# Fitting a helical minibinder to the aromatic loops of ACR

This site on ACR, a protein from Chloroflexota, poses a problem of mixed chemistry. Its loops and an adjoining helix present aromatic rings and methionines interspersed with arginines and other polar groups. A binder has to cover the greasy surfaces while leaving the polar atoms either a partner or access to water, and here a 92-residue minibinder must do so from three helices.

The target sequence, which may be one domain of the protein: MSRYIYINNLTKKLDMPARVQYADEFMSKLRGLMFRPRLEPDFGLLLVGDKDSRLDSSIHMFFVSFDLAVFWINSDMQIVDKVIAKSWKPAYFPKADAKYTLEIHPNRFNDYEIGDKVEFVNA

The starting binder: NNDTPAETARKEELKNQIDELAAELVAAVVELAKKVHDPEVHDEVARRIEAIKKHANREFAETEGNIPIPALEEIKAAGQDLINLIKYYLSQ

Backbone model:
Amino acid sequence: MSRYIYINNLTKKLDMPARVQYADEFMSKLRGLMFRPRLEPDFGLLLVGDKDSRLDSSIHMFFVSFDLAVFWINSDMQIVDKVIAKSWKPAYFPKADAKYTLEIHPNRFNDYEIGDKVEFVNA
Amino acid sequence: NNDTPAETARKEELKNQIDELAAELVAAVVELAKKVHDPEVHDEVARRIEAIKKHANREFAETEGNIPIPALEEIKAAGQDLINLIKYYLSQ
């Protein structure tokens, strides 16, 4: 059963916070955005780690055929880094330790900025 | 899509194996970047990644994500061959 949350921005009010699938189970993480023909504009994924870590929160884009807006969030609920991750690039590492990795459509890249405070709101 | 239950199960098994292989490939590429500085090696690895990308992305689009078993097997084999090549360079 999929769990969805909203990523509310406490620093910058959003009309429509990103709606994302909450991925804290091993099987949920295996079904990221791989093997899809395209990315839907409203689709999103939050990868949930065990702790703040640059290595554990890093991502790859192997088998992902589209670009992504990627944001790293630490355990204090702050955005610590962001990037447009390019299709098929082997790895992206955040510049600081992060517990959560938010993956959403590139058209939302400006909805969250480094230093913003966020909160997860159940959908 | 008229996959039998056995075909569906085999596709899921192959996708899981490719997912695991992707993680192994990330680790190999990271180690290559740390230990091997010859730009010709990195260019060859990049070309191999580009070849796998072109093949896989064509399959994703043309099949609307319902990739046939032979194509999944080819993608898996190409990824494994690349991992083996990187491990060879790391052993030099």

All structures and binding effects described here are computational predictions, with nothing measured. Each candidate is made from the best design so far, the incumbent, and compared with it. Changes always refer to the binder.

## 1. p.Val26Ser

With p.Val26Ser, the design is a far better predicted binder. Valine at this helix 1 position rests against target His60 and Phe62. Serine keeps both contacts and adds a hydrogen bond to the backbone of target Pro90. Elsewhere, binder Asn16 now meets target Met27, and binder Ile52 meets target Phe63. The likely advantage is a small hydroxyl that satisfies a backbone group for which valine offers no partner. This candidate becomes the incumbent.

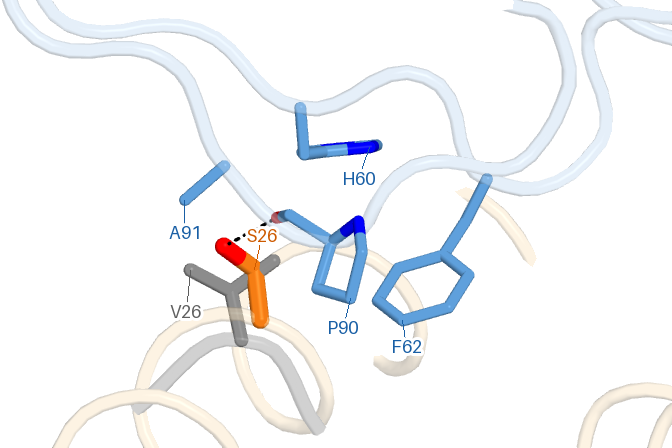
The p.Val26Ser change, with the old side chain in gray, the new one in orange, and target His60, Phe62, Pro90 and Ala91 in blue. Only one of the repeated predictions is pictured each time, with dashes for its possible hydrogen bonds; the text goes by what most predictions agree on, which may be fewer bonds.

## 2. p.Ile52Met + p.Ile67Leu

The pair p.Ile52Met + p.Ile67Leu underperforms badly in silico and is dropped. In the incumbent, Ile52 on helix 2 lies against target Phe63 and Trp88, while the binder's loop residue Ile67 covers target Phe35. The candidate cannot be placed on ACR with confidence, so its contacts are unknown. Both replacements remain hydrophobic, which suggests that shape matters at one position or both.

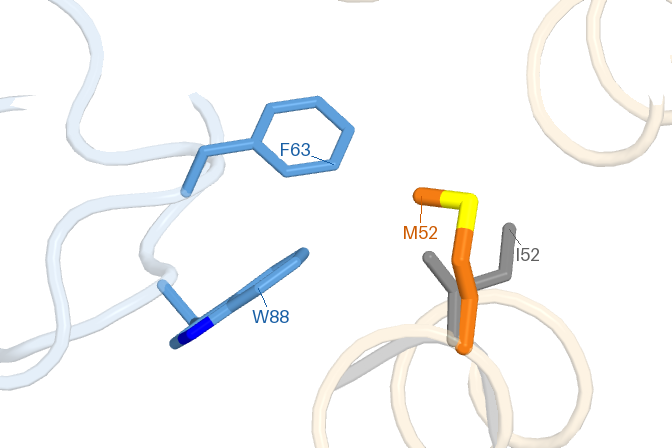
The p.Ile52Met change beside target Phe63 and Trp88, with the variant superposed on the earlier design's pose.

## 3. p.Lys53Tyr + p.Ile67Trp

The predicted effect of p.Lys53Tyr + p.Ile67Trp is strongly negative, and the incumbent stays. Binder Lys53, on helix 2, ordinarily lies against target Trp88, and binder Ile67 against target Phe35. With both replaced by aromatics, no reliable binding arrangement emerges. Bulky rings may crowd the target's own, although the blame cannot be assigned to either change.

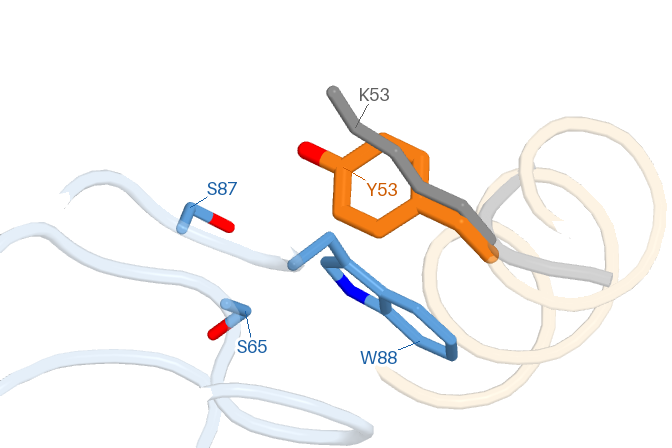
The p.Lys53Tyr change near target Ser65, Ser87 and Trp88, with the variant laid onto the earlier design's pose.

## 4. p.Phe60Val

The p.Phe60Val candidate is superior by the score. On helix 2, phenylalanine contacts target Phe35, Phe63 and Ser65, whereas valine sits against target Phe35 and Pro37. Binder Glu64 also gains contact with target Pro37, and binder Ile75 with target Phe35, though binder Asn57 loses its packing against target Ser65 and Trp88. The smaller side chain plausibly lets this region settle closer to the target loop carrying Phe35 and Pro37. Val60 is carried forward with Ser26.

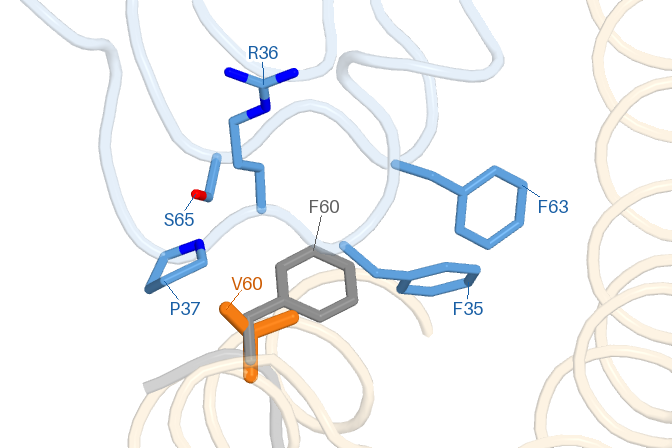
The p.Phe60Val change among target Phe35, Arg36, Pro37, Phe63 and Ser65.

## 5. p.Lys15Ile + p.Asn57Asp

Together, p.Lys15Ile + p.Asn57Asp are predicted to be harmless but bring no gain. On helix 1, isoleucine touches target Arg31 and Phe35 just as lysine does. On helix 2, aspartate retains asparagine's hydrogen bond to target Trp88, leans against that ring and adds a hydrogen bond to target Ser65. The cost of partly burying a charge may offset the added bond. Neither change is kept.

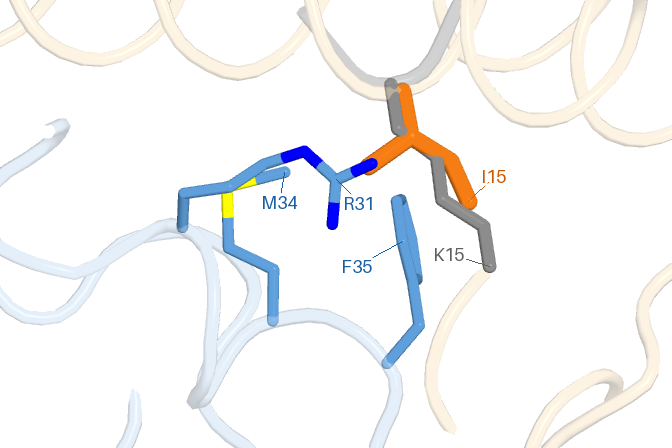
The p.Lys15Ile change with target Arg31, Met34 and Phe35.

## 6. p.Gly79Thr

Introducing p.Gly79Thr leaves predicted binding about the same. Glycine on helix 3 has no steady contact with ACR, while threonine reaches target Phe63. That ring also gains binder Ala56 as a neighbour but loses binder Leu21, so the packing around it appears to be redistributed without net benefit. The incumbent keeps Gly79.

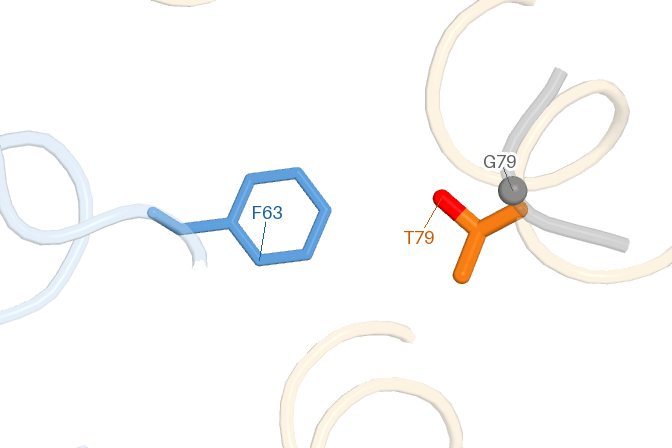
The p.Gly79Thr change next to target Phe63.

## 7. p.Glu12Tyr

By the score, p.Glu12Tyr is about level with the incumbent. Glutamate on helix 1 forms a salt bridge with target Arg31, which tyrosine gives up for a glancing contact with target Leu30. The ion pair therefore seems dispensable, as is common where water competes for both charges. The change is not adopted.

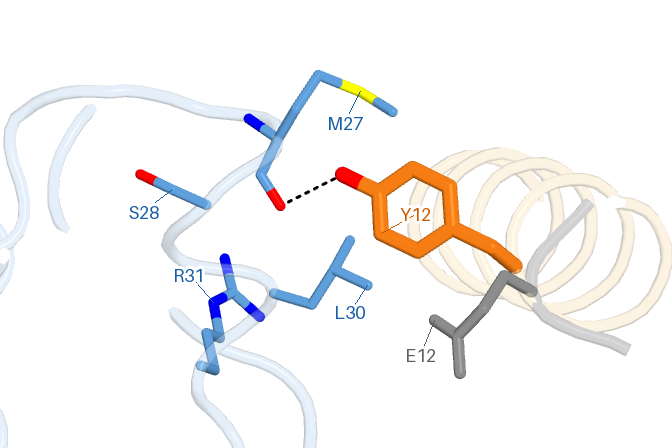
The p.Glu12Tyr change alongside target Met27, Ser28, Leu30 and Arg31.

## 8. p.Ile49Val

The computed effect of p.Ile49Val is neutral. Isoleucine on helix 2 sits against target Phe62, whereas valine, shorter by a carbon, only grazes target Phe62 and Trp88. Close packing from this position apparently contributes little, at least over so small a trim. Ile49 stays.

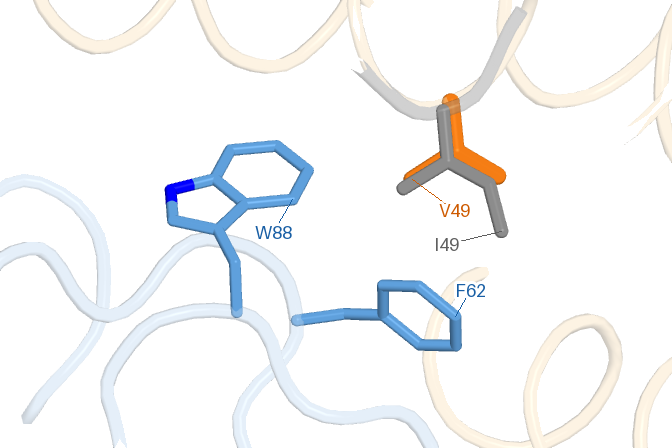
The p.Ile49Val change with target Phe62 and Trp88.

## 9. p.Ser26Asn + p.Gly65Gln

Combining p.Ser26Asn + p.Gly65Gln gives a far poorer predicted binder, which is set aside. In the incumbent, Ser26 fits against target His60 and Phe62 and bonds to the backbone of target Pro90, while the binder's loop residue Gly65 brushes target Phe35 and Pro37. The candidate has no trustworthy pose to inspect. Asparagine may be too large for the serine's niche, glutamine may distort the loop, or both.

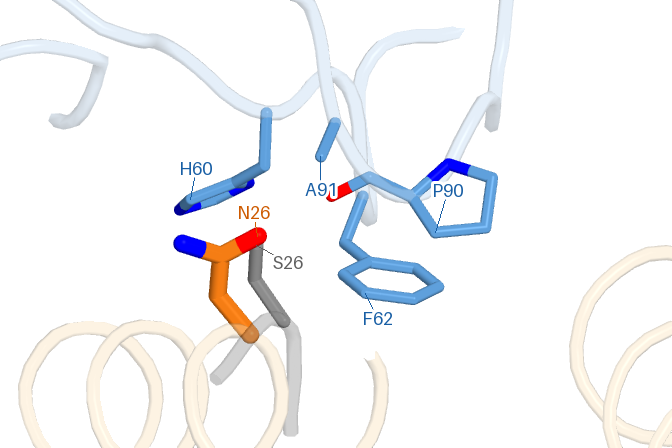
The p.Ser26Asn change near target His60, Phe62, Pro90 and Ala91, with the variant superposed on the earlier design's pose.

## 10. p.Lys15Ile

On its own, p.Lys15Ile makes no appreciable difference in silico. Either side chain lies against target Arg31 and Phe35, suggesting that lysine serves here mainly through its hydrocarbon stem. Read alongside candidate 5, this also implies that p.Asn57Asp is roughly neutral. The incumbent is unchanged.

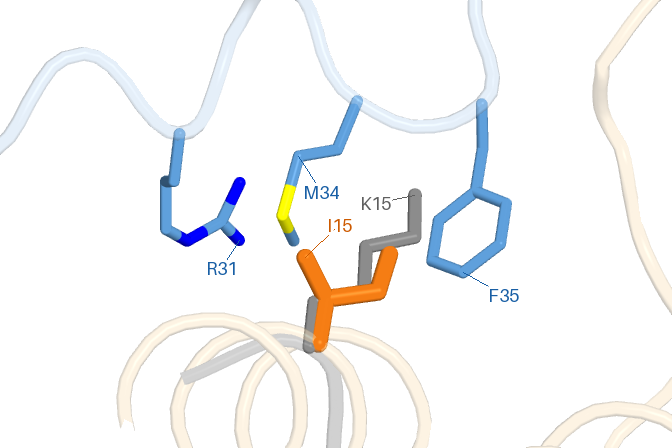
The p.Lys15Ile change beside target Arg31, Met34 and Phe35.

## 11. p.Lys15Glu + p.Lys53Tyr

The combination p.Lys15Glu + p.Lys53Tyr is predicted to be very harmful and is not kept. Binder Glu15 retains lysine's contact with target Phe35 but loses target Arg31, forming no salt bridge despite the opposite charge. Binder Tyr53 meets target Trp88 as lysine does, and binder Ile75 parts from target Phe35.

These modest differences do not explain so large a decline. Tyr53 also occurs in candidate 3, which makes it a suspect, but neither candidate isolates it.

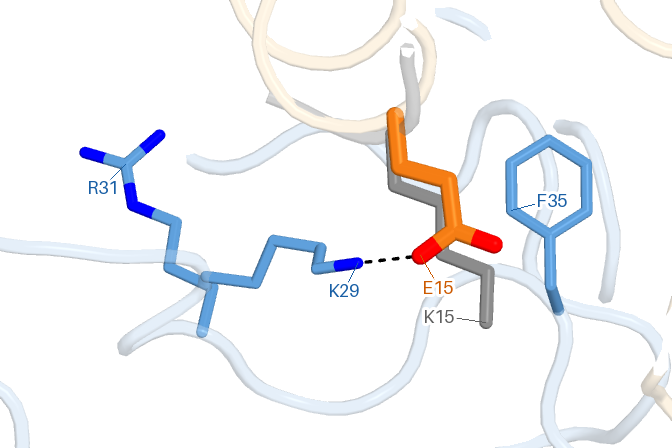
The p.Lys15Glu change with target Lys29, Arg31 and Phe35.

## 12. p.Lys15Met

With p.Lys15Met, the design is a comparable predicted binder. Methionine preserves lysine's contacts with target Arg31 and Phe35 and extends to target Met34, while binder Leu21 loses touch with target Phe63. A flexible, uncharged chain seems an adequate substitute for lysine, but its wider reach earns nothing overall, and Lys15 remains.

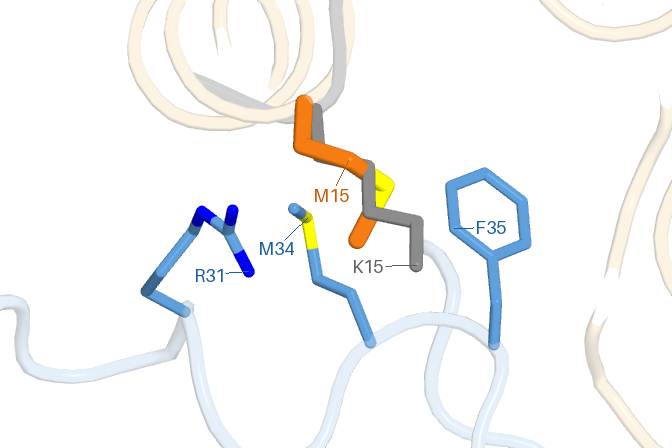
The p.Lys15Met change against target Arg31, Met34 and Phe35.

## 13. p.Gly65Leu

The p.Gly65Leu candidate is markedly inferior by the score and is discarded. Glycine in this binder loop only skims target Phe35 and Pro37, yet with leucine the binder shifts on ACR, leaving the new side chain in faint contact with target Pro90. Binder Glu64 loses both its packing against target Pro37 and its salt bridge to target Arg38, and binder Leu21 leaves target Phe63.

Glycine probably permits a backbone turn or a close approach that larger residues cannot. That would also fit candidate 9, without clearing Asn26.

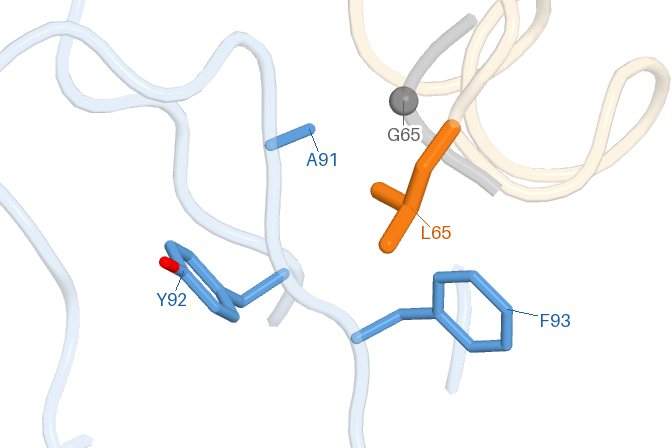
The p.Gly65Leu change with target Ala91, Tyr92 and Phe93, with the old binder laid onto the new pose.

## 14. p.Lys15Gln

The change p.Lys15Gln is predicted to be neither helpful nor harmful. Glutamine keeps lysine's contact with target Phe35 and trades target Arg31 for Met34, while binder Asn57 regains packing against target Trp88. Position 15 thus appears to accept a neutral polar residue as readily as isoleucine or methionine. The incumbent stands.

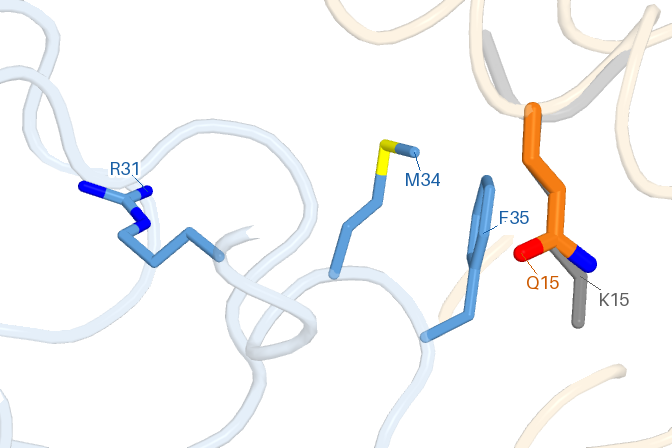
The p.Lys15Gln change near target Arg31, Met34 and Phe35.

## 15. p.Ile18Leu

In silico, p.Ile18Leu roughly matches the incumbent. Isoleucine on helix 1 touches target Met34, Phe35 and Phe63. Leucine holds only the phenylalanines, and binder Ile75 loses its contact with target Phe35. Keeping an aliphatic group against those rings may be all that this position requires. Ile18 is retained.

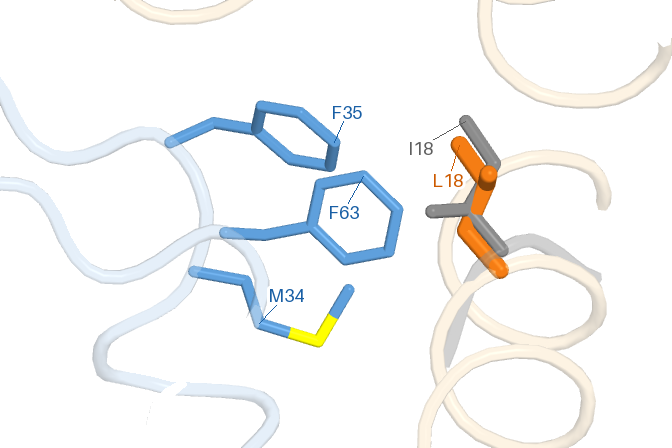
The p.Ile18Leu change among target Met34, Phe35 and Phe63.

## 16. p.Glu64Gly

The predicted effect of p.Glu64Gly is negligible. Glutamate in the binder loop rests on target Pro37 and pairs with target Arg38, whereas glycine keeps only a slight touch on that proline. As at binder position 12, a salt bridge can go with little computed cost, so its loss alone is unlikely to explain candidate 13. The change is not carried forward.

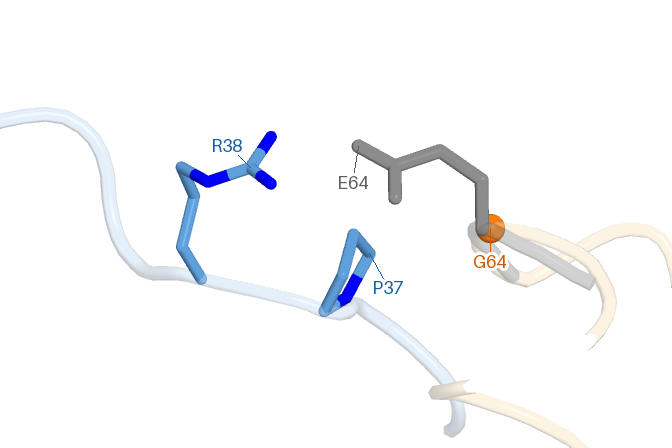
The p.Glu64Gly change beside target Pro37 and Arg38.

## 17. p.Asp19Ala + p.Glu20Ile

The candidate carrying p.Asp19Ala + p.Glu20Ile outperforms the incumbent in silico and replaces it. On helix 1, Asp19 contacts target Arg31 and Met34, and alanine keeps these while adding target Leu30. Binder Glu20 has no steady partner on ACR, but isoleucine reaches target Met27 and Leu30. Exchanging carboxylates for hydrocarbon probably suits this greasy face of the target helix, though neither change can be credited alone.

The surroundings adjust too. Binder Ala56 and Asn57 gain packing against target Phe63 and Trp88, respectively, while binder Ile18, Leu21 and Leu72 lose their respective contacts with target Met34, Phe63 and Phe35. Binder Lys15 now sits near the like charge of target Arg31, a possible cost.

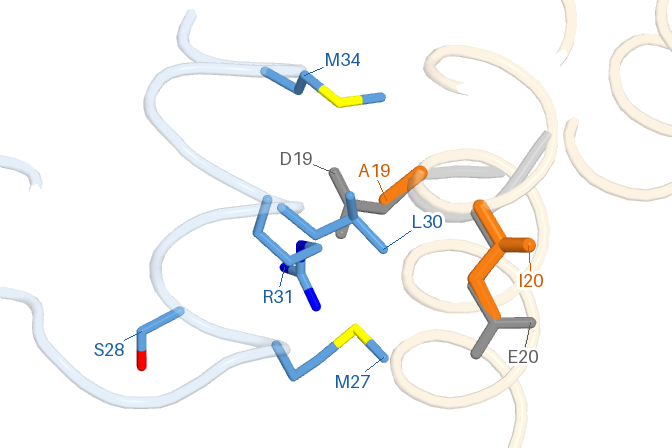
The p.Asp19Ala + p.Glu20Ile changes with target Met27, Ser28, Leu30, Arg31 and Met34.

## 18. p.His55Arg

By the score, p.His55Arg is essentially equivalent to the incumbent. Neither histidine nor arginine at this helix 2 position makes a lasting contact with ACR, which presumably explains the indifference. His55 stays.

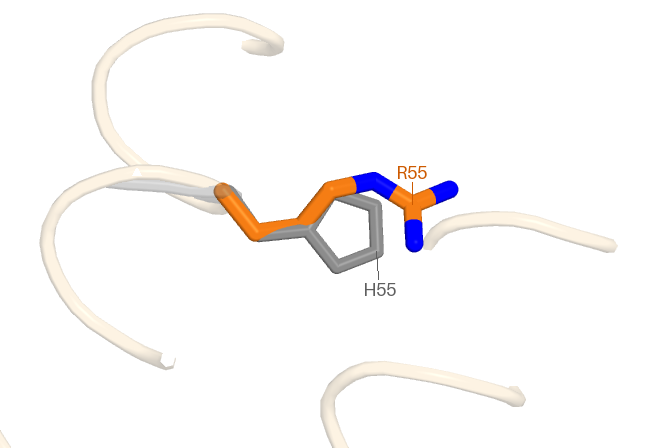
The p.His55Arg change, with no target residue close enough to be drawn.

## The resulting design

The best design overall is candidate 17, which carries p.Asp19Ala + p.Glu20Ile + p.Val26Ser + p.Phe60Val. It is a far better predicted binder than the starting design, and its interface is modelled with confidence.

Its sequence: NNDTPAETARKEELKNQIAILAAELSAAVVELAKKVHDPEVHDEVARRIEAIKKHANREVAETEGNIPIPALEEIKAAGQDLINLIKYYLSQ

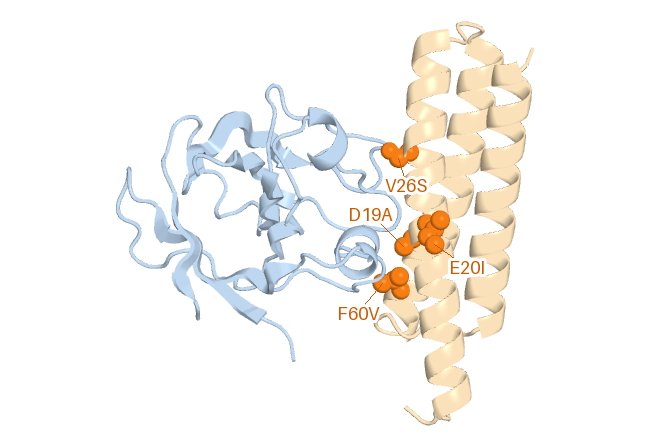
The whole final complex, with the target in pale blue, the binder in pale orange and the side chains that differ from the start as orange spheres.

## What ACR wants from a binder

The predictions favor compact, mostly aliphatic side chains against the target's rings. Binder Ile18, Val60 and Ile67 cover target Phe35, and binder Ile18, Ala22, Ile52, Ala56 and Ile75 surround target Phe63. Binder Leu25 and Ile49 meet target Phe62, while binder Ile52, Lys53, Ala56 and the hydrogen-bonding Asn57 line target Trp88. Several of these positions are never varied, so their roles rest on the modelled structure alone.

The clearest computed preference is for serine over valine at binder position 26, where a small polar group can bond to the backbone of target Pro90. Valine is favored over phenylalanine at position 60, as is the nonpolar pair Ala19 and Ile20 facing target Met27, Leu30 and Met34. The salt bridges from binder Glu12 and Glu64 each appear optional, and position 15 accepts lysine, isoleucine, methionine or glutamine.

The predictions argue for keeping glycine at binder position 65 and avoiding bulk there. They also counsel caution with Glu15, Asn26, Met52, Tyr53, and leucine or tryptophan at position 67 of the binder, although each of these fares poorly only as part of a pair and is untested alone.